The surface this binder covers is largely helical, formed by the target's N-terminal stretch and a second segment much further along the chain. The target is a SUF system NifU family Fe-S cluster assembly protein from Deinococcus, and the binder is a nanobody (VHH).

Target sequence: MLPESLAREIIASHQQRPRNVGPQPQAAHAERANPGCGDQVEVWAGQDGERLKLSFSGKGCAISQASASLMTVLLSGKTPQEAQVLAGQFRAMVLGEAAPAPELGDLAALSGVSRLLSRRRCALLAWDALEDALQQA

Starting nanobody: QVQLVESGGGLVQPGRSLRLSCAASGYTFGIIITAWYRQAPGKQRELVASISSSGSTYYADSVKGRFTISRDNGKNTVYLQMNSLKPEDTAVYYCNVPLLGYWGQGTQVTVSS

The two are predicted to dock like this:
């Protein structure tokens, strides 16, 4: 569906030049790590009115870092309710339960991770951290 | 309903330029991944260039340095600037939105002396 060559360019761009990097003072935040592989992501869930303002920091494989960067781009400016819907669509794609919803945009570059359990965990790391952060807010 | 309309094709001499446009309508969320494909007579359709929603680009090796894909956010239009055209660029050029599976009708580009 998405050309594999474009998917690779999207992942490389977000891994090499991540978006929305850095902590937000006063924002709810949470950290997740994958034991044994060195992936680590922290997510800040700031808000401007009713709309999310996300940022992250981390280290690890291209999949975990690109997923975090892409998440902050997609979900910043969304309400928590809209973000919950998009997160559900992303999880369904990663788990191989649904084709990439068009609303996911560039996150469709990660659709191939559904074939390998370890890549699924990498792709979901930042999203799990976001869910933890939103529960603290 | 999504509609994709290509324009800007034509007959040009080698070394000249054309700019193709793909205007999209009928869907309700912003900037979407868009690709240009081409198909020459008797050949398989091939990916030429693509642009992601965040602006990441891809180009086939045969067009790198000569073609540029771009987007006008205000017009919901994606362009393919084709410079230094060669006879082997002769094809029908199609606009595609991969996530929706929609294709335009195509625009003919013919490069010939």

All structures and outcomes here are computed predictions, and none has been tested experimentally. Residues are numbered sequentially along each chain, not by an antibody scheme. Each variant makes one substitution in the running best nanobody, and that substitution is carried forward only if the variant comes out ahead.

## S53->K

What happens when serine 53, in the binder's CDR2 loop, becomes lysine? The variant comes out far behind in the prediction. S53 hydrogen-bonds to target D106 through both backbone and side chain, whereas the K53 nanobody cannot be placed reliably on the target. Lysine might seem a good partner for aspartate, but its length probably disrupts this close-range pairing.

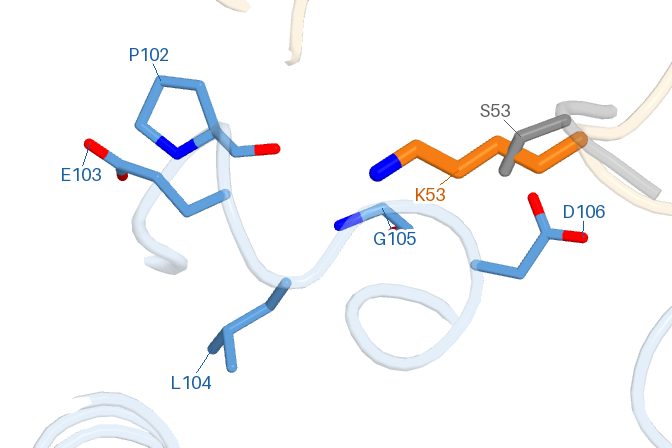
S53->K laid onto the earlier design's pose, with the old side chain in gray, the new one in orange and target residues P102 to D106 in blue. In every panel, a dashed line is a polar contact in that particular model; the discussion ignores those that don't recur across predictions.

## I33->V

How does the binder fare with valine for isoleucine 33 in CDR1? The predicted loss is large. I33 rests against target L2, and with valine the complex has no dependable arrangement. Valine is only one carbon smaller, which suggests that this hydrophobic contact depends on a close fit.

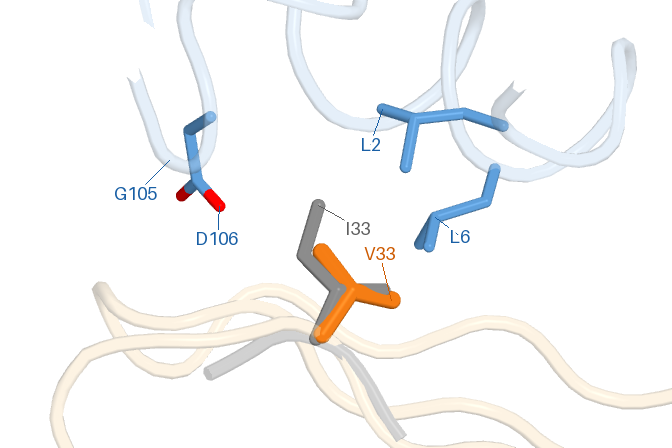
I33->V beside target L2, L6, G105 and D106.

## L99->I

Does it matter if CDR3 leucine 99 becomes its isomer, isoleucine? It does: the variant falls behind in the prediction. L99 lies against target P102 and A108, while the placement of the I99 binder is uncertain. Branching nearer the backbone may suit this patch less well, even with hydrophobic character preserved.

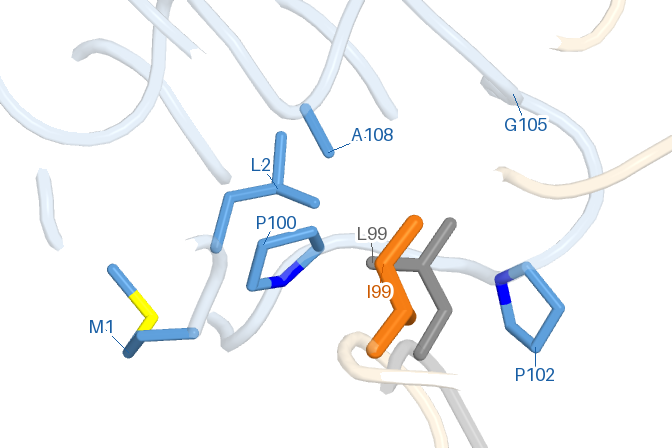
L99->I with target L2, P102, G105 and A108.

## S54->D

What does aspartate do in place of CDR2 serine 54? It brings a predicted loss. S54 hydrogen-bonds to target D106 with its backbone and its hydroxyl, and no trustworthy binding geometry emerges for D54. A likely reason is repulsion, since a hydrogen-bond donor beside the target's carboxylate gives way to another negative charge.

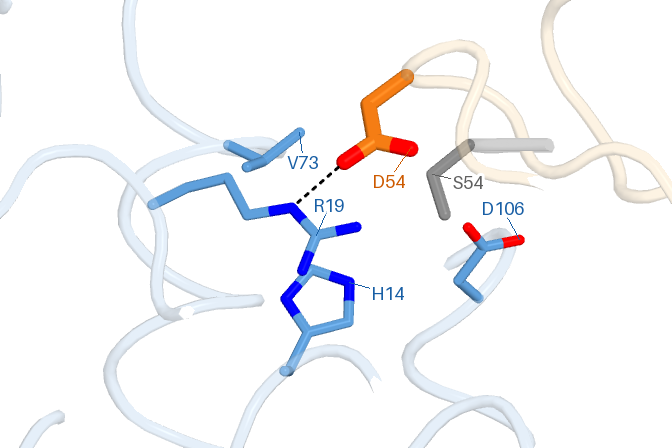
S54->D near target H14, R19 and D106.

## P98->A

How does alanine compare with proline 98 in CDR3? Alanine comes out far behind in the prediction. The proline ring sits against target L2 and P3, and without it the binder's position is unresolved. Alanine offers less nonpolar surface and allows a more flexible backbone, and either could contribute.

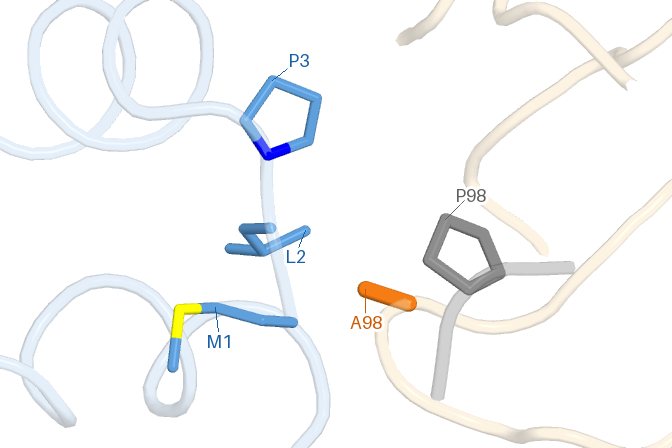
P98->A next to target M1, L2 and P3.

## S56->Y

What follows from turning CDR2 serine 56 into tyrosine? The result is a predicted loss. The small serine touches target I10, but the tyrosine variant finds no convincing fit, so its contacts cannot be read. The aromatic ring may be too bulky to lie beside this part of the target helix.

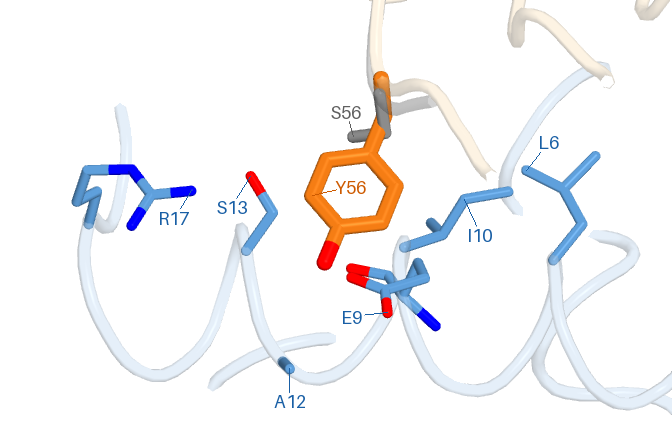
S56->Y laid onto the earlier design's pose, with target E9, I10, S13 and R17.

## S56->D

And if the same serine becomes aspartate? The predicted gain is large, and this variant becomes the running best. D56 keeps the contact with target I10 and adds a hydrogen bond to target S13, while binder S50 now meets target L6. These additions appear to outweigh the cost of bringing a negative charge close to target D106.

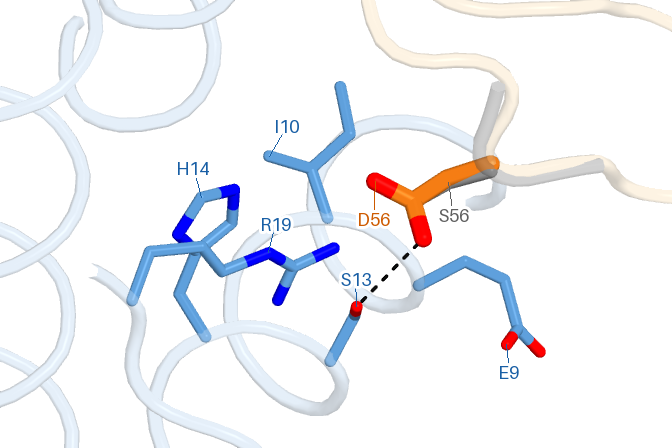
S56->D among target E9, I10, S13, H14 and R19.

## T57->Q

What is the effect of glutamine in place of CDR2 threonine 57? The prediction is essentially unchanged, so T57 stays. Threonine only grazes target L6 and E9, and glutamine just brushes E9. Binder S50 loses its contact with target L6 at no evident cost. Position 57 seems peripheral to the interface.

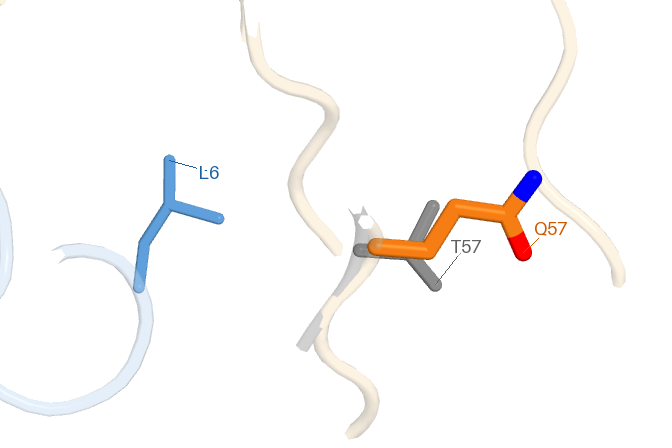
T57->Q with target L6.

## I33->R

How does arginine fare at CDR1 position 33? It lands far behind the running best in the prediction. Where isoleucine meets target L2, arginine leaves the binder without a credible docking position. A long, charged side chain is probably a poor match for a spot beside the target's leucine.

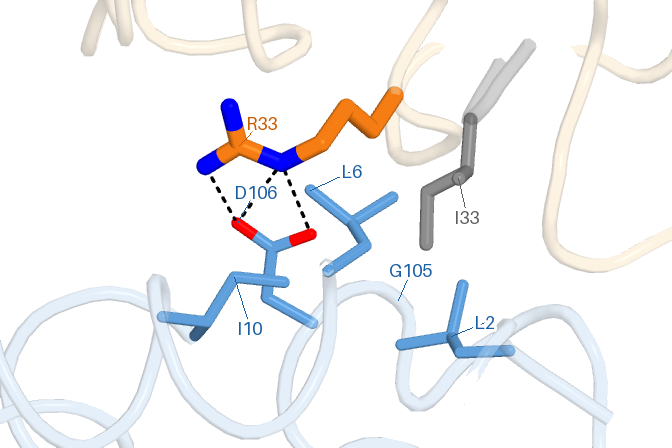
I33->R alongside target L2, L6, I10, G105 and D106.

## S54->G

What if CDR2 serine 54 is reduced to glycine? The variant comes out far ahead in the prediction, and G54 joins D56 in the running best. The backbone hydrogen bond to target D106 survives, the hydroxyl's bond disappears, and binder S53 also gives up a hydrogen bond to D106. These contacts do not explain the gain. Possibly glycine lets the loop turn in a way that serine and aspartate find strained.

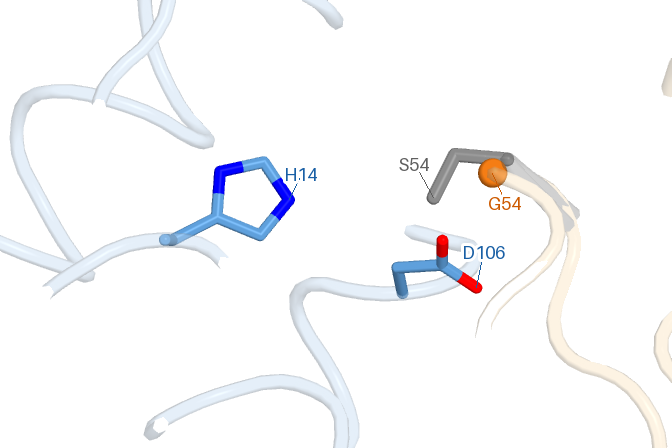
S54->G beside target H14 and D106.

## S52->Y

What comes of putting tyrosine at CDR2 position 52? A large predicted loss follows. S52 nestles against target L6 and I10 while hydrogen-bonding to target D106, and the Y52 binder cannot be positioned with any certainty. Serine sits where the two target segments meet, which probably leaves no room for a ring.

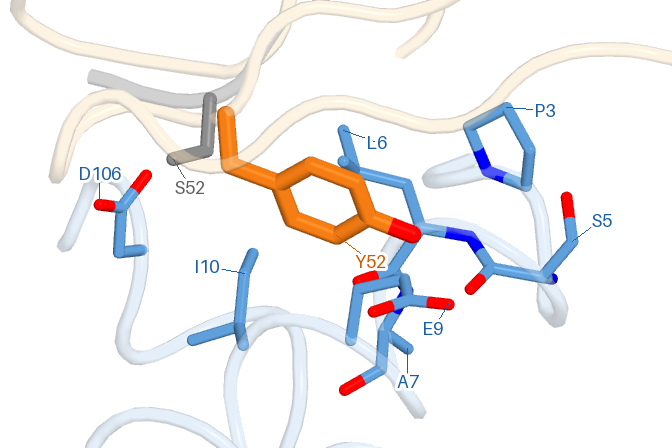
S52->Y laid onto the earlier design's pose, with target L6, E9, I10 and D106.

## Y58->V

How does the design respond when CDR2 tyrosine 58 becomes valine? It comes out ahead in the prediction, and V58 is carried forward. Tyrosine leans on target S5, whereas valine touches S5, L6 and E9. The compact side chain seems to sit more snugly on the helix, although binder D56 now also lies near the like charge of target E9.

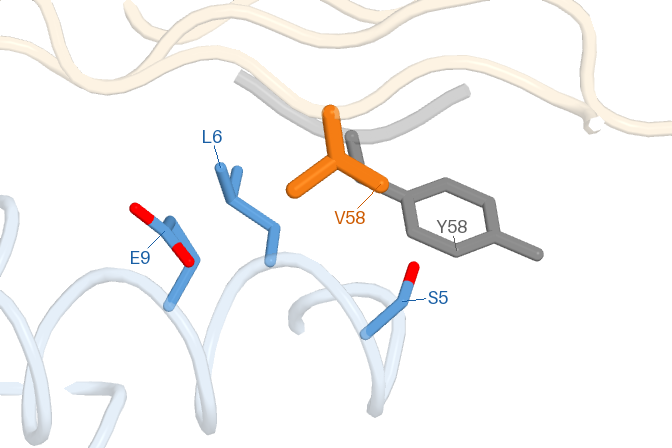
Y58->V with target S5, L6 and E9.

## S52->T

Is threonine interchangeable with serine at CDR2 position 52? No, the variant is far behind in the prediction. T52 retains the contact with target I10 and the hydrogen bond to D106, but now presses on D106 and leaves L6. Elsewhere, binder I33 parts from target G105 and framework L47 from target P3.

Binder D56 gains a salt bridge with target R19 and moves clear of target E9, yet this does not compensate. As with tyrosine, added bulk may be the problem, here a methyl group that shifts the binder.

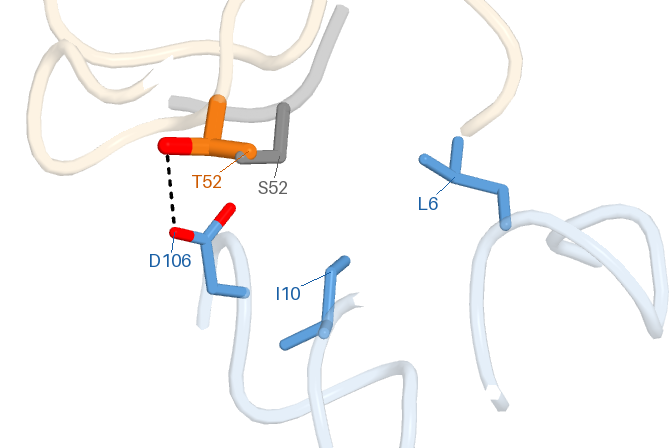
S52->T near target L6, I10 and D106.

## F29->Y

What changes when CDR1 phenylalanine 29 becomes tyrosine? The two come out about level in the prediction, and F29 is retained. Either ring lies against target P102 and E103. The shared aromatic surface probably supplies the contact, with the hydroxyl adding little.

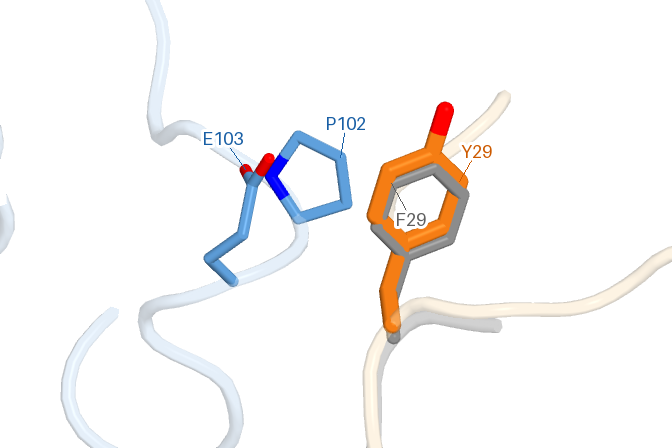
F29->Y next to target P102 and E103.

## D56->N

How does neutral asparagine compare with aspartate 56 in CDR2? There is no clear predicted gain or loss, so D56 remains. In the running best, aspartate hydrogen-bonds to target S13 while lying near the negative target residues E9 and D106. Asparagine keeps that bond, removes the like-charge pairing and touches target I10. The tie suggests that a short polar group reaching S13 matters more than the negative charge.

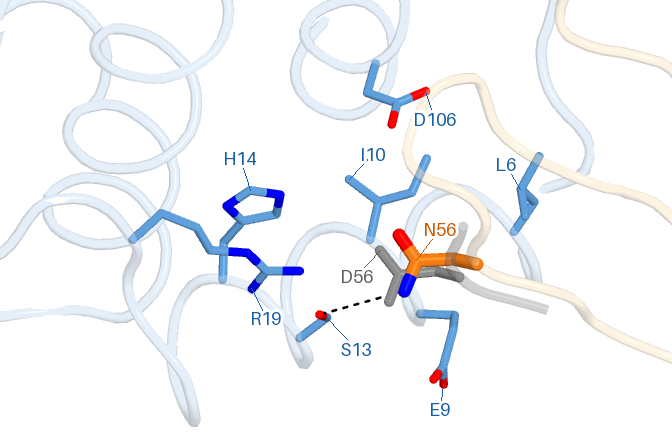
D56->N among target E9, I10, S13 and D106.

## I33->L

What does leucine do in place of isoleucine 33 in CDR1? This substitution gives a predicted loss. In the running best, I33 spans target L2, G105 and D106. Leucine keeps L2 and picks up L6, but lets go of G105 and D106. Taken with valine and arginine, this suggests that the site prefers isoleucine's particular length and branching as well as its nonpolar character.

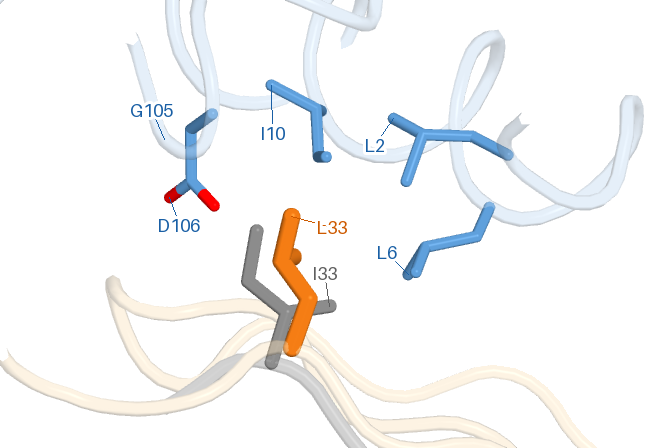
I33->L with target L2, L6, G105 and D106.

## D56->K

What happens if lysine reverses the charge at CDR2 position 56? The variant comes out behind in the prediction. Lysine lies along target E9 and S13 and forms a salt bridge with E9, and binder S53 gains a hydrogen bond to the backbone of target D106. However, aspartate's hydrogen bond to S13 is gone, and the new positive charge sits near target R17. Those costs seem to exceed the benefit of the salt bridge.

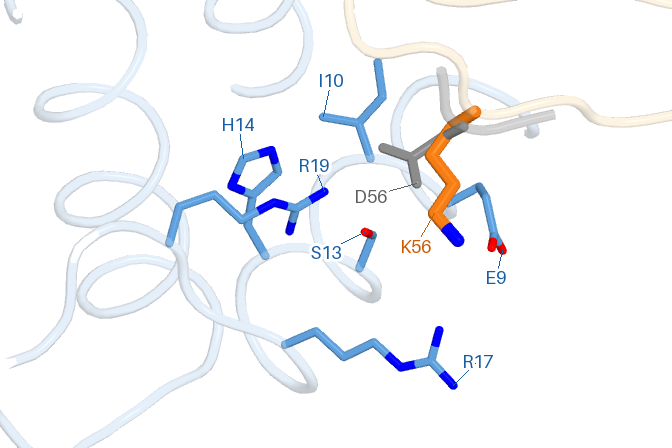
D56->K beside target E9, S13, R17 and R19.

## The final design

The best design overall carries S54->G, S56->D and Y58->V. It comes out far ahead of the starting nanobody in the prediction, and its interface is modelled with confidence.

Final nanobody: QVQLVESGGGLVQPGRSLRLSCAASGYTFGIIITAWYRQAPGKQRELVASISSGGDTVYADSVKGRFTISRDNGKNTVYLQMNSLKPEDTAVYYCNVPLLGYWGQGTQVTVSS

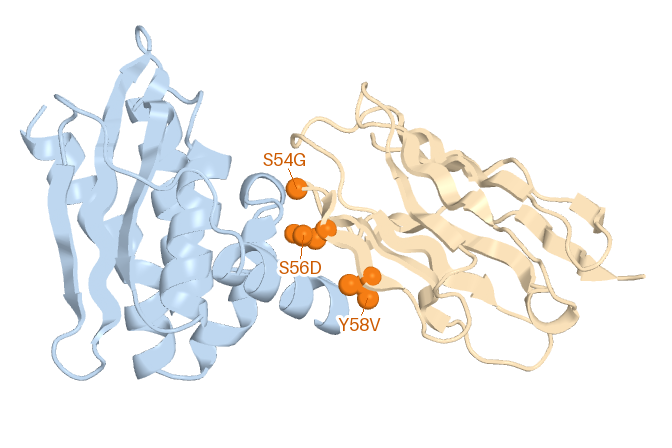
The whole final complex, with the target in pale blue, the binder in pale orange and the side chains that differ from the start as orange spheres.

## What this target wants

The predictions favor a compact CDR2 fitted around target D106. That means serine at binder positions 52 and 53 for close hydrogen bonds, and glycine at 54, which bonds through its backbone. Along the target's N-terminal helix, they favor aspartate or asparagine at binder position 56 to reach target S13, and valine at 58 against target S5, L6 and E9.

Around this polar center, the preferred contacts are nonpolar and sensitive to shape. Binder I33 bridges target L2 and the G105–D106 stretch, P98 covers target L2 and P3, and L99 meets target L2, P102 and G105. Binder L47, S50 and L100 also touch the target, though no substitution tests them. Position 29 accepts phenylalanine or tyrosine, and position 57 threonine or glutamine.

The predictions disfavor extra bulk at binder position 52, lysine at 53, aspartate at 54, tyrosine or lysine at 56, arginine at 33 and alanine at 98. Even conservative exchanges at 33, 52 and 99 bring predicted losses, so similar chemistry is no guarantee of a similar fit on this surface.